# Antibody side chains at the surface of D-aminoacyl-tRNA deacylase

Target, D-aminoacyl-tRNA deacylase from Leotiomyceta (possibly a single domain): MKAILQRVLSASVTVDKQLISSIGKGVLVFAAVAPGDTEKDVETLATKVLKMRLWDDEAGGRWKHNVQDIHGEVLCGA

Starting antibody Fv: VH: QVQLQESGPGLVKPSQTLSLTCSFSGFSNVLFIYAIGWIRQPSGKGLEWLAHIELVGGPIYNPSLKSRLTISKDTSKNQVSLKITSVTAADTAVYFCARAVIPMRMFSSWGQGTLVTVSS VL: DIQMTQSTSSLSASVGDRVTITCRASQSISNNLNWYQQKPGKAVKLLIYWATNLRSGVPSRFSGSGSGTDYTLTISSLQQEDFATYFCQQSVNLPWTFGQGTKLEIK

Predicted complex (target, then binder):
Amino acid sequence: MKAILQRVLSASVTVDKQLISSIGKGVLVFAAVAPGDTEKDVETLATKVLKMRLWDDEAGGRWKHNVQDIHGEVLCGA
Amino acid sequence: QVQLQESGPGLVKPSQTLSLTCSFSGFSNVLFIYAIGWIRQPSGKGLEWLAHIELVGGPIYNPSLKSRLTISKDTSKNQVSLKITSVTAADTAVYFCARAVIPMRMFSSWGQGTLVTVSS
Amino acid sequence: DIQMTQSTSSLSASVGDRVTITCRASQSISNNLNWYQQKPGKAVKLLIYWATNLRSGVPSRFSGSGSGTDYTLTISSLQQEDFATYFCQQSVNLPWTFGQGTKLEIK
């Protein structure tokens, strides 16, 4: 499974001028499942995305916090 | 082990609101890959997808029923609920909840179903 | 909406038979097709996803094939526990839609 991650302040999906899904601060994920990927492989990658440290901490330490630490959201476009 | 169980009223009178709850366990409710969906089956008939809700995202509805459906989640209780307003006899069916793996576009695990009958 | 058609509503077979169940989509679904098994009073089981991928834990006598609009589920040597109703489902476009089912019965 290949994924492209983008740190965002907001993101949304609109189809036919109808808002389908939206997030505030968090991660936008574009995921492609390859032939031979298992359910476990998909779960493993999703766990890695949640654990990625993409934000600084309160003391200014760089790349200390993951999306859960900042109470962020994840939007997945599959 | 992944488990899902439907809970419903059994019998509902016409014009009332049908409320269903799916209680689930055995998988993460904080991963973006999972959703809980509702599928129904009228007696002797095929399966109809109603809605699903992403556990760290929002709901998606079958457009043919969207005006009557509300799906919601309480992730602290590992529960997803579905309401169907203004029910008629056509809403009599077995109702299933199922876990979707969104990137794989499949319903990986299902509950046993709960029968709801709409009758006077 | 994409319509899914299972032209056979019921099929009779004996243990040990090779069984083929067919499913047709109203437009190309590019192998975005799942197969499910349903038995009365039990949870529905996913058997095959993406037309040909056997789900982990599903017996190897089950296989899927097809492309475009025409898909098949094959059971190479039917077992007693395989008597059930089988549904195909397209996952390419919302709303996700199912075939009406094929009931596999003891001959």

The site combined a helix, acidic at Glu39 and Glu43 and nonpolar at Val42, Ala46, Val49 and Leu50, with strand residues Ile20, Val74 and Cys76 and a loop bearing Val33. The antibody initially met it mainly through CDR-H1 and CDR-H3.

Antibody residues are marked VH or VL, and unmarked residues belong to the target. Numbering is sequential along each chain. All structures and binding outcomes here were computed predictions, not measured results.

## Step 1

Together, VH p.Ile60Tyr and VL p.Trp50Met strengthened the modelled interaction, and both were carried forward. VH Tyr60 rested against Ile20 and VL Met50 against Val33, as their predecessors had. A broad ring or a flexible thioether may have fitted its partner better, but neither replacement was tested alone.

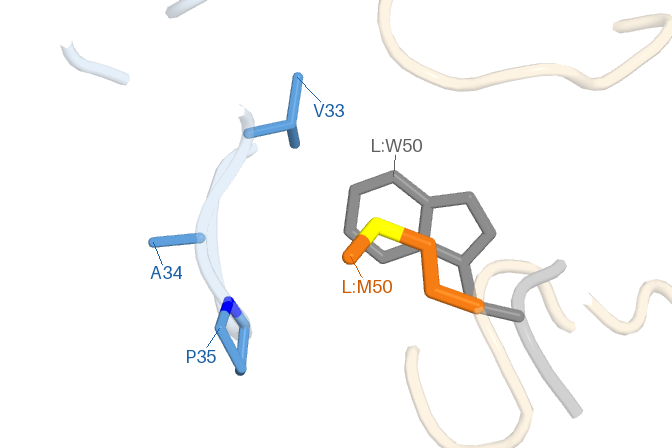
VL p.Trp50Met, with the old side chain gray, the new one orange, and target Val33, Ala34 and Pro35 blue. In every panel, a dashed line is a polar contact in that particular model; the text goes by what most predictions agree on, which may be fewer bonds.

## Step 2

VH p.Tyr34Arg scored about level with the best design so far and was not kept. A hydrogen bond to Glu43 became a salt bridge, while VH Leu31 lost touch with that glutamate. The cost of desolvating the charges may have offset their attraction.

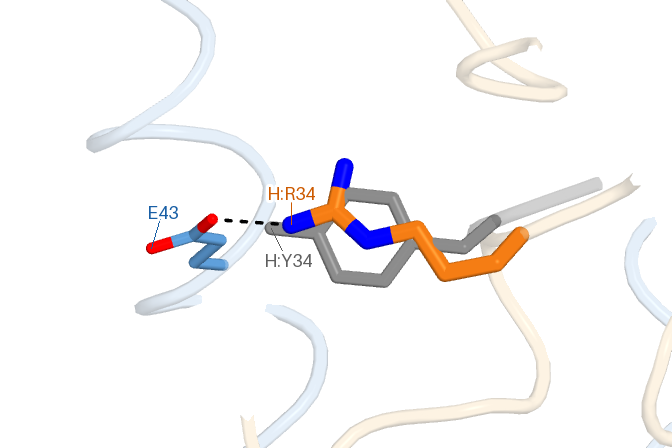
VH p.Tyr34Arg beside target Glu43.

## Step 3

VL p.Thr52Ser made no appreciable computed difference, so threonine stayed. Neither residue touched the target steadily, and the missing methyl group probably mattered little.

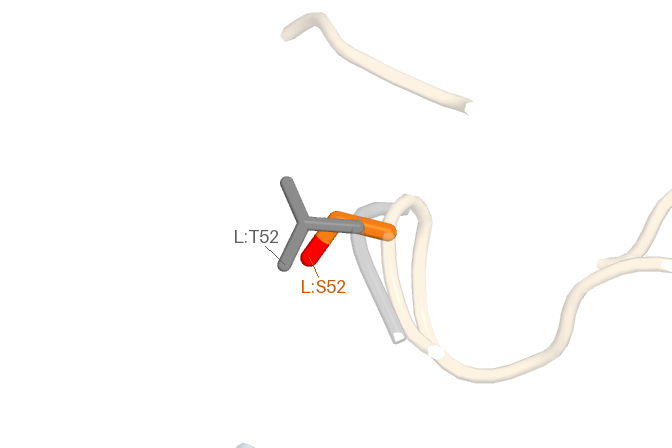
VL p.Thr52Ser, with no target residue close enough to draw.

## Step 4

The pair VH p.Phe32Tyr and VL p.Arg55Pro was disfavored by the calculation and dropped. Tyrosine kept most of the phenylalanine's contacts but lost Val29, and proline gave up a salt bridge to Glu39. Either a hydroxyl in nonpolar surroundings or the missing charge could have been responsible.

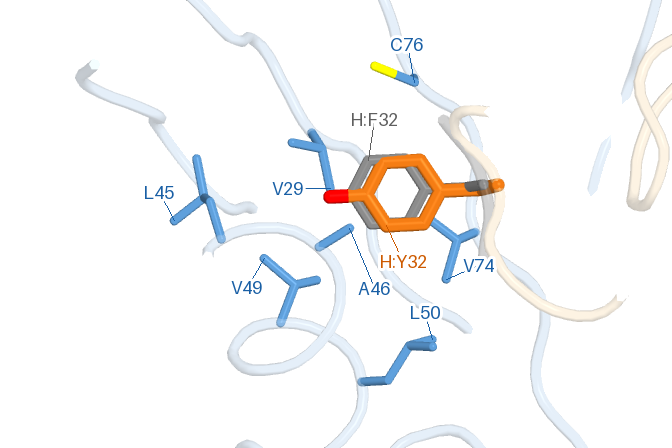
VH p.Phe32Tyr among target Val29, Ala46, Val49, Val74 and Cys76.

## Step 5

Combining VH p.Pro103Leu with VL p.Asn32Tyr left the modelled interaction about as strong as before, and neither was retained. Leucine kept Val42 and traded Met1 for Ala31 and Cys76, while VL position 32 stayed off the interface. Losses elsewhere, at Val33 and the Ala78 backbone, may have cancelled any gain.

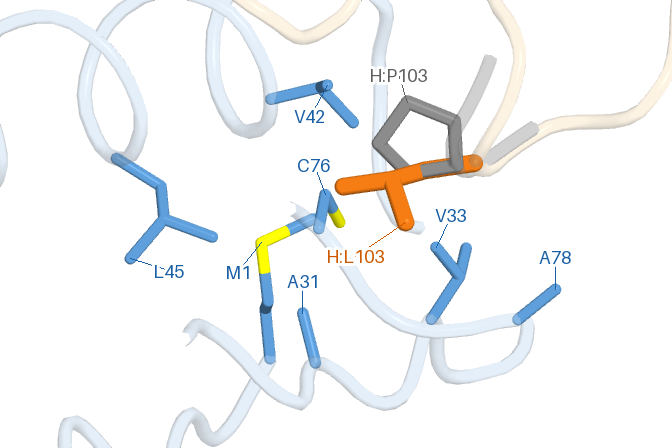
VH p.Pro103Leu near target Met1, Ala31, Val42 and Cys76.

## Step 6

VH p.Val56Glu with VL p.Asn53Ser was computed to be favorable, and both entered the best design so far. The asparagine had only brushed the loop from Ala34 to Asp37, whereas the shorter serine hydrogen-bonded to the Gly36 backbone. VH position 56 still just grazed Val74, but the nearby VH Gly58 backbone gained a hydrogen bond to Ser21. Either new bond may have contributed.

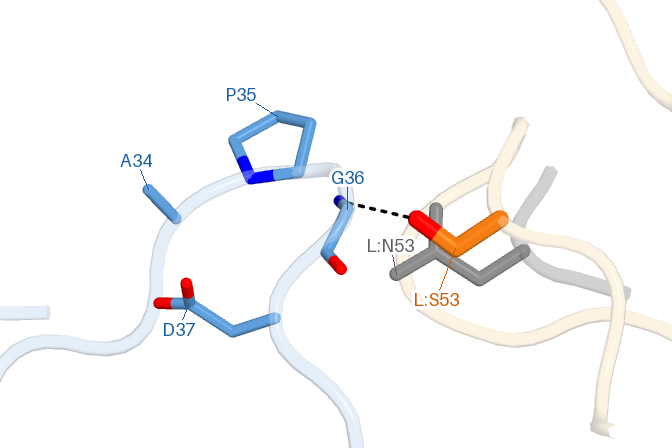
VL p.Asn53Ser beside target Ala34, Pro35, Gly36 and Asp37.

## Step 7

With VH p.Arg105Gly and VL p.Met50Trp, the design was far inferior by the score and was set aside. The arginine had lightly touched Ala78, and the methionine had lain along Val33, Ala34 and Pro35. The variant could not be placed reliably on the target, so its contacts offered no explanation.

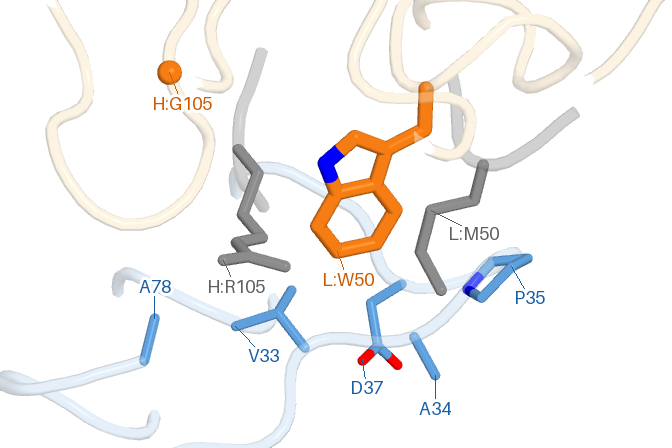
VL p.Met50Trp and VH p.Arg105Gly with target Val33, Ala34, Pro35, Asp37 and Ala78.

## Step 8

VH p.Phe32Ile weakened the modelled interaction, and phenylalanine remained. Its ring had spanned Ala46, Val49 and Leu50 on the helix and Val74 and Cys76 on the strand. Isoleucine lost Val49 and Cys76, suggesting that a shorter, branched side chain could not fill this hydrophobic space.

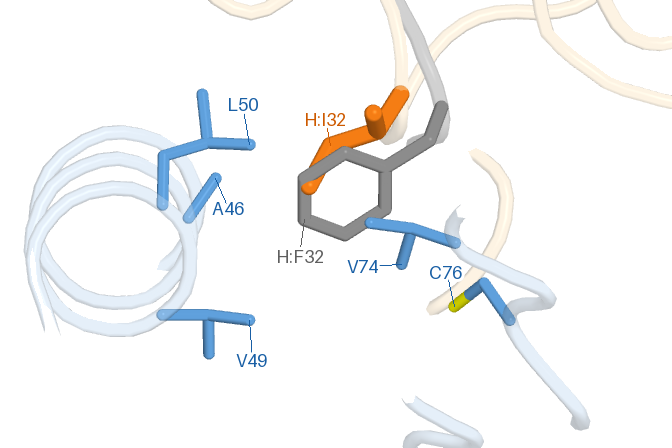
VH p.Phe32Ile among target Ala46, Val49, Leu50, Val74 and Cys76.

## Step 9

The replacements VH p.Gly58Gln and VH p.Arg99His were together expected to hurt greatly and were discarded. Glutamine leaned on Ile20 and Ser21 but lacked glycine's backbone hydrogen bond to Ser21. Histidine, shorter than arginine and mostly uncharged, lost the salt bridge to Glu39. Both losses were plausible causes, and their shares could not be separated.

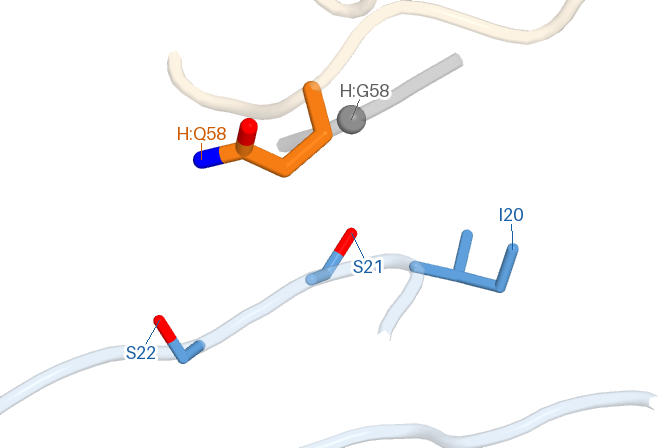
VH p.Gly58Gln beside target Ile20, Ser21 and Ser22.

## Step 10

VH p.Ala35Leu was favored by the calculation and carried forward. Neither residue had a lasting contact with the target, so the effect was probably indirect, perhaps through the added bulk repositioning nearby loops. VH Tyr34 now pressed against Glu43, and VH Val101 against Glu39 and Val42. Some contacts lapsed, including that of VH Phe32 with Cys76.

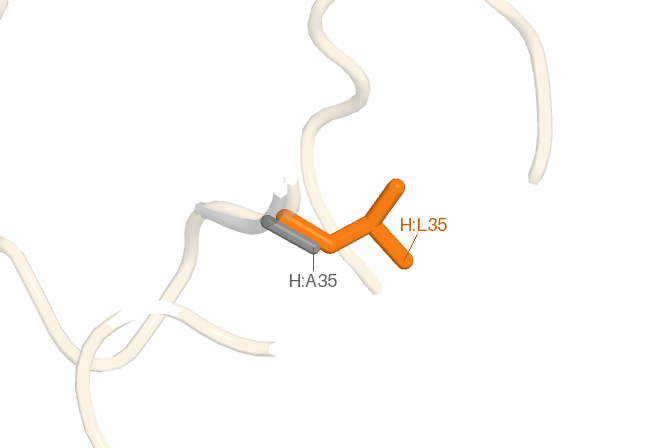
VH p.Ala35Leu, with no target residue near enough to show.

## Step 11

Introducing VH p.Phe32Trp and VH p.Met104Ser was computed to be unfavorable, and neither was adopted. Tryptophan added Val29, Cys76 and a hydrogen bond to the Ala46 backbone. Methionine had covered Val33, Thr38 and Val42, whereas serine scarcely reached Val33. That loss may have outweighed the gains, although the larger ring could itself have fitted poorly.

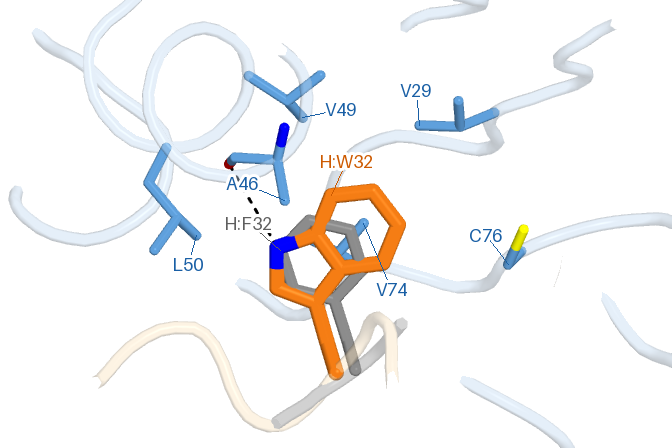
VH p.Phe32Trp among target Val29, Ala46, Val49, Leu50, Val74 and Cys76.

## Step 12

After VH p.Leu35Gln and VH p.Pro103Leu, the modelled interaction became much weaker, and both were rejected. Proline had nestled against Ala31, Val42 and Cys76, while leucine met Cys76, Gly77 and Ala78. VH Ile102 lost Ala78. The glutamine made no steady target contact, but its polarity may have disturbed packing within the antibody.

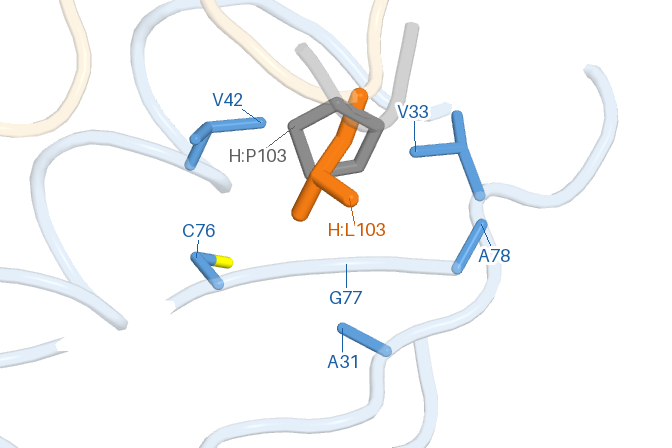
VH p.Pro103Leu near target Ala31, Val42, Cys76, Gly77 and Ala78.

## Step 13

VH p.Pro103Gly was strongly disfavored by the calculation and not kept. Glycine surrendered the proline's contacts and merely skimmed Val33, while VH Ile102 lost Cys76 and Ala78. Removing the ring probably both emptied a nonpolar space and loosened the loop.

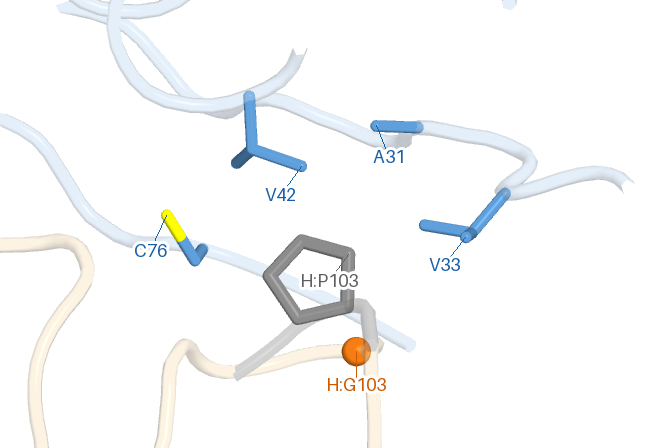
VH p.Pro103Gly near target Ala31, Val33, Val42 and Cys76.

## Step 14

On its own, VH p.Pro103Leu was far inferior by the score, so proline stayed. Leucine kept Ala31 and Cys76 but exchanged Val42 for Ala78, and VH Ile102 again lost Cys76 and Ala78. Leucine may have displaced its neighbor. In step 5 no such penalty had appeared, suggesting that the cost depended on the rest of the antibody sequence.

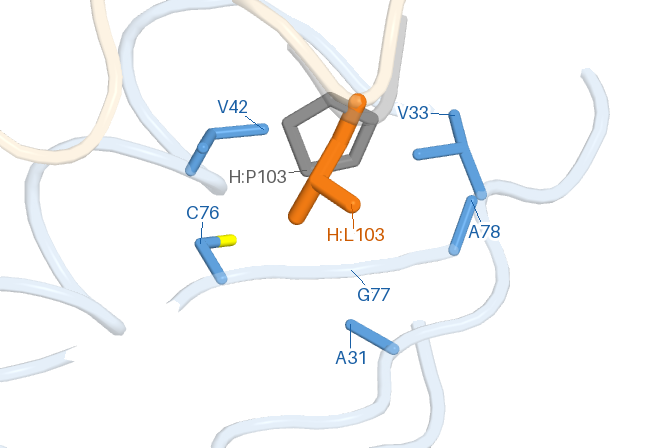
VH p.Pro103Leu beside target Ala31, Val42, Cys76 and Ala78.

## Step 15

Pairing VH p.Pro103Leu with VL p.Val92Phe was expected to hurt severely, and the best design so far stood. Leucine held only Ala31 and Ala78, and VH Ile102 lost the same partners as before. VL position 92 remained off the interface and offered no evident compensation.

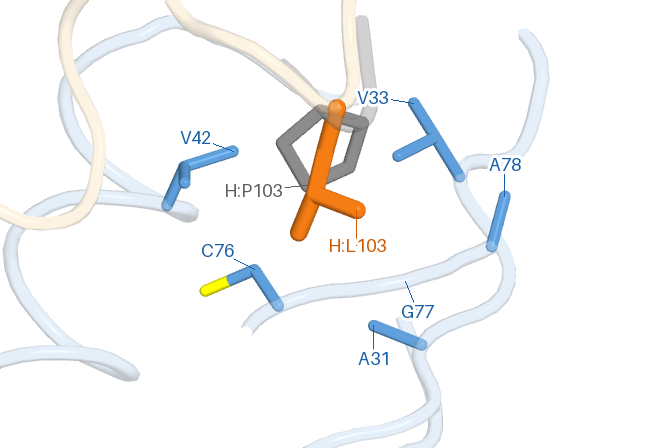
VH p.Pro103Leu among target Ala31, Val33, Val42, Cys76, Gly77 and Ala78.

## The final design and the target's preferences

The best design overall came from step 10 and was far superior to the start by the score. It carried VH p.Ala35Leu, VH p.Val56Glu, VH p.Ile60Tyr, VL p.Trp50Met and VL p.Asn53Ser.

Final sequence: VH: QVQLQESGPGLVKPSQTLSLTCSFSGFSNVLFIYLIGWIRQPSGKGLEWLAHIELEGGPYYNPSLKSRLTISKDTSKNQVSLKITSVTAADTAVYFCARAVIPMRMFSSWGQGTLVTVSS VL: DIQMTQSTSSLSASVGDRVTITCRASQSISNNLNWYQQKPGKAVKLLIYMATSLRSGVPSRFSGSGSGTDYTLTISSLQQEDFATYFCQQSVNLPWTFGQGTKLEIK

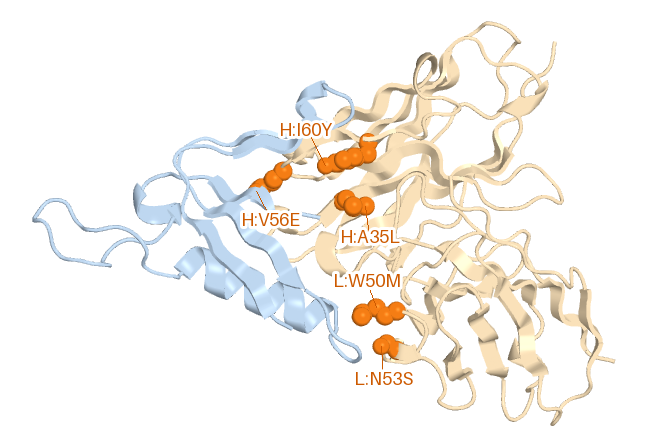
The final complex, with the target pale blue, the antibody pale orange and side chains that differ from the start as orange spheres.

The predictions favored a closely fitted nonpolar center: phenylalanine at VH 32 between helix and strand, and compact, rigid proline at VH 103, flanked by VH Ile102 and VH Met104. Leucine at VH 35 was preferred to alanine, apparently as support from behind.

Around that center, the favored design met Glu39 with positive charges from VH Arg99 and VL Arg55, while a neutral hydrogen bond from VH Tyr34 sufficed at Glu43. Flexible VL Met50 and small, polar VL Ser53 lined the target loop, and VH Gly58 and aromatic VH Tyr60 met the strand at Ile20. Most of these outer preferences rested on paired replacements and were less certain.

The calculations argued against isoleucine at VH 32 and, in the final background, glycine or leucine at VH 103. They also disfavored combinations that removed either arginine from Glu39 or cut VH Met104 back to serine.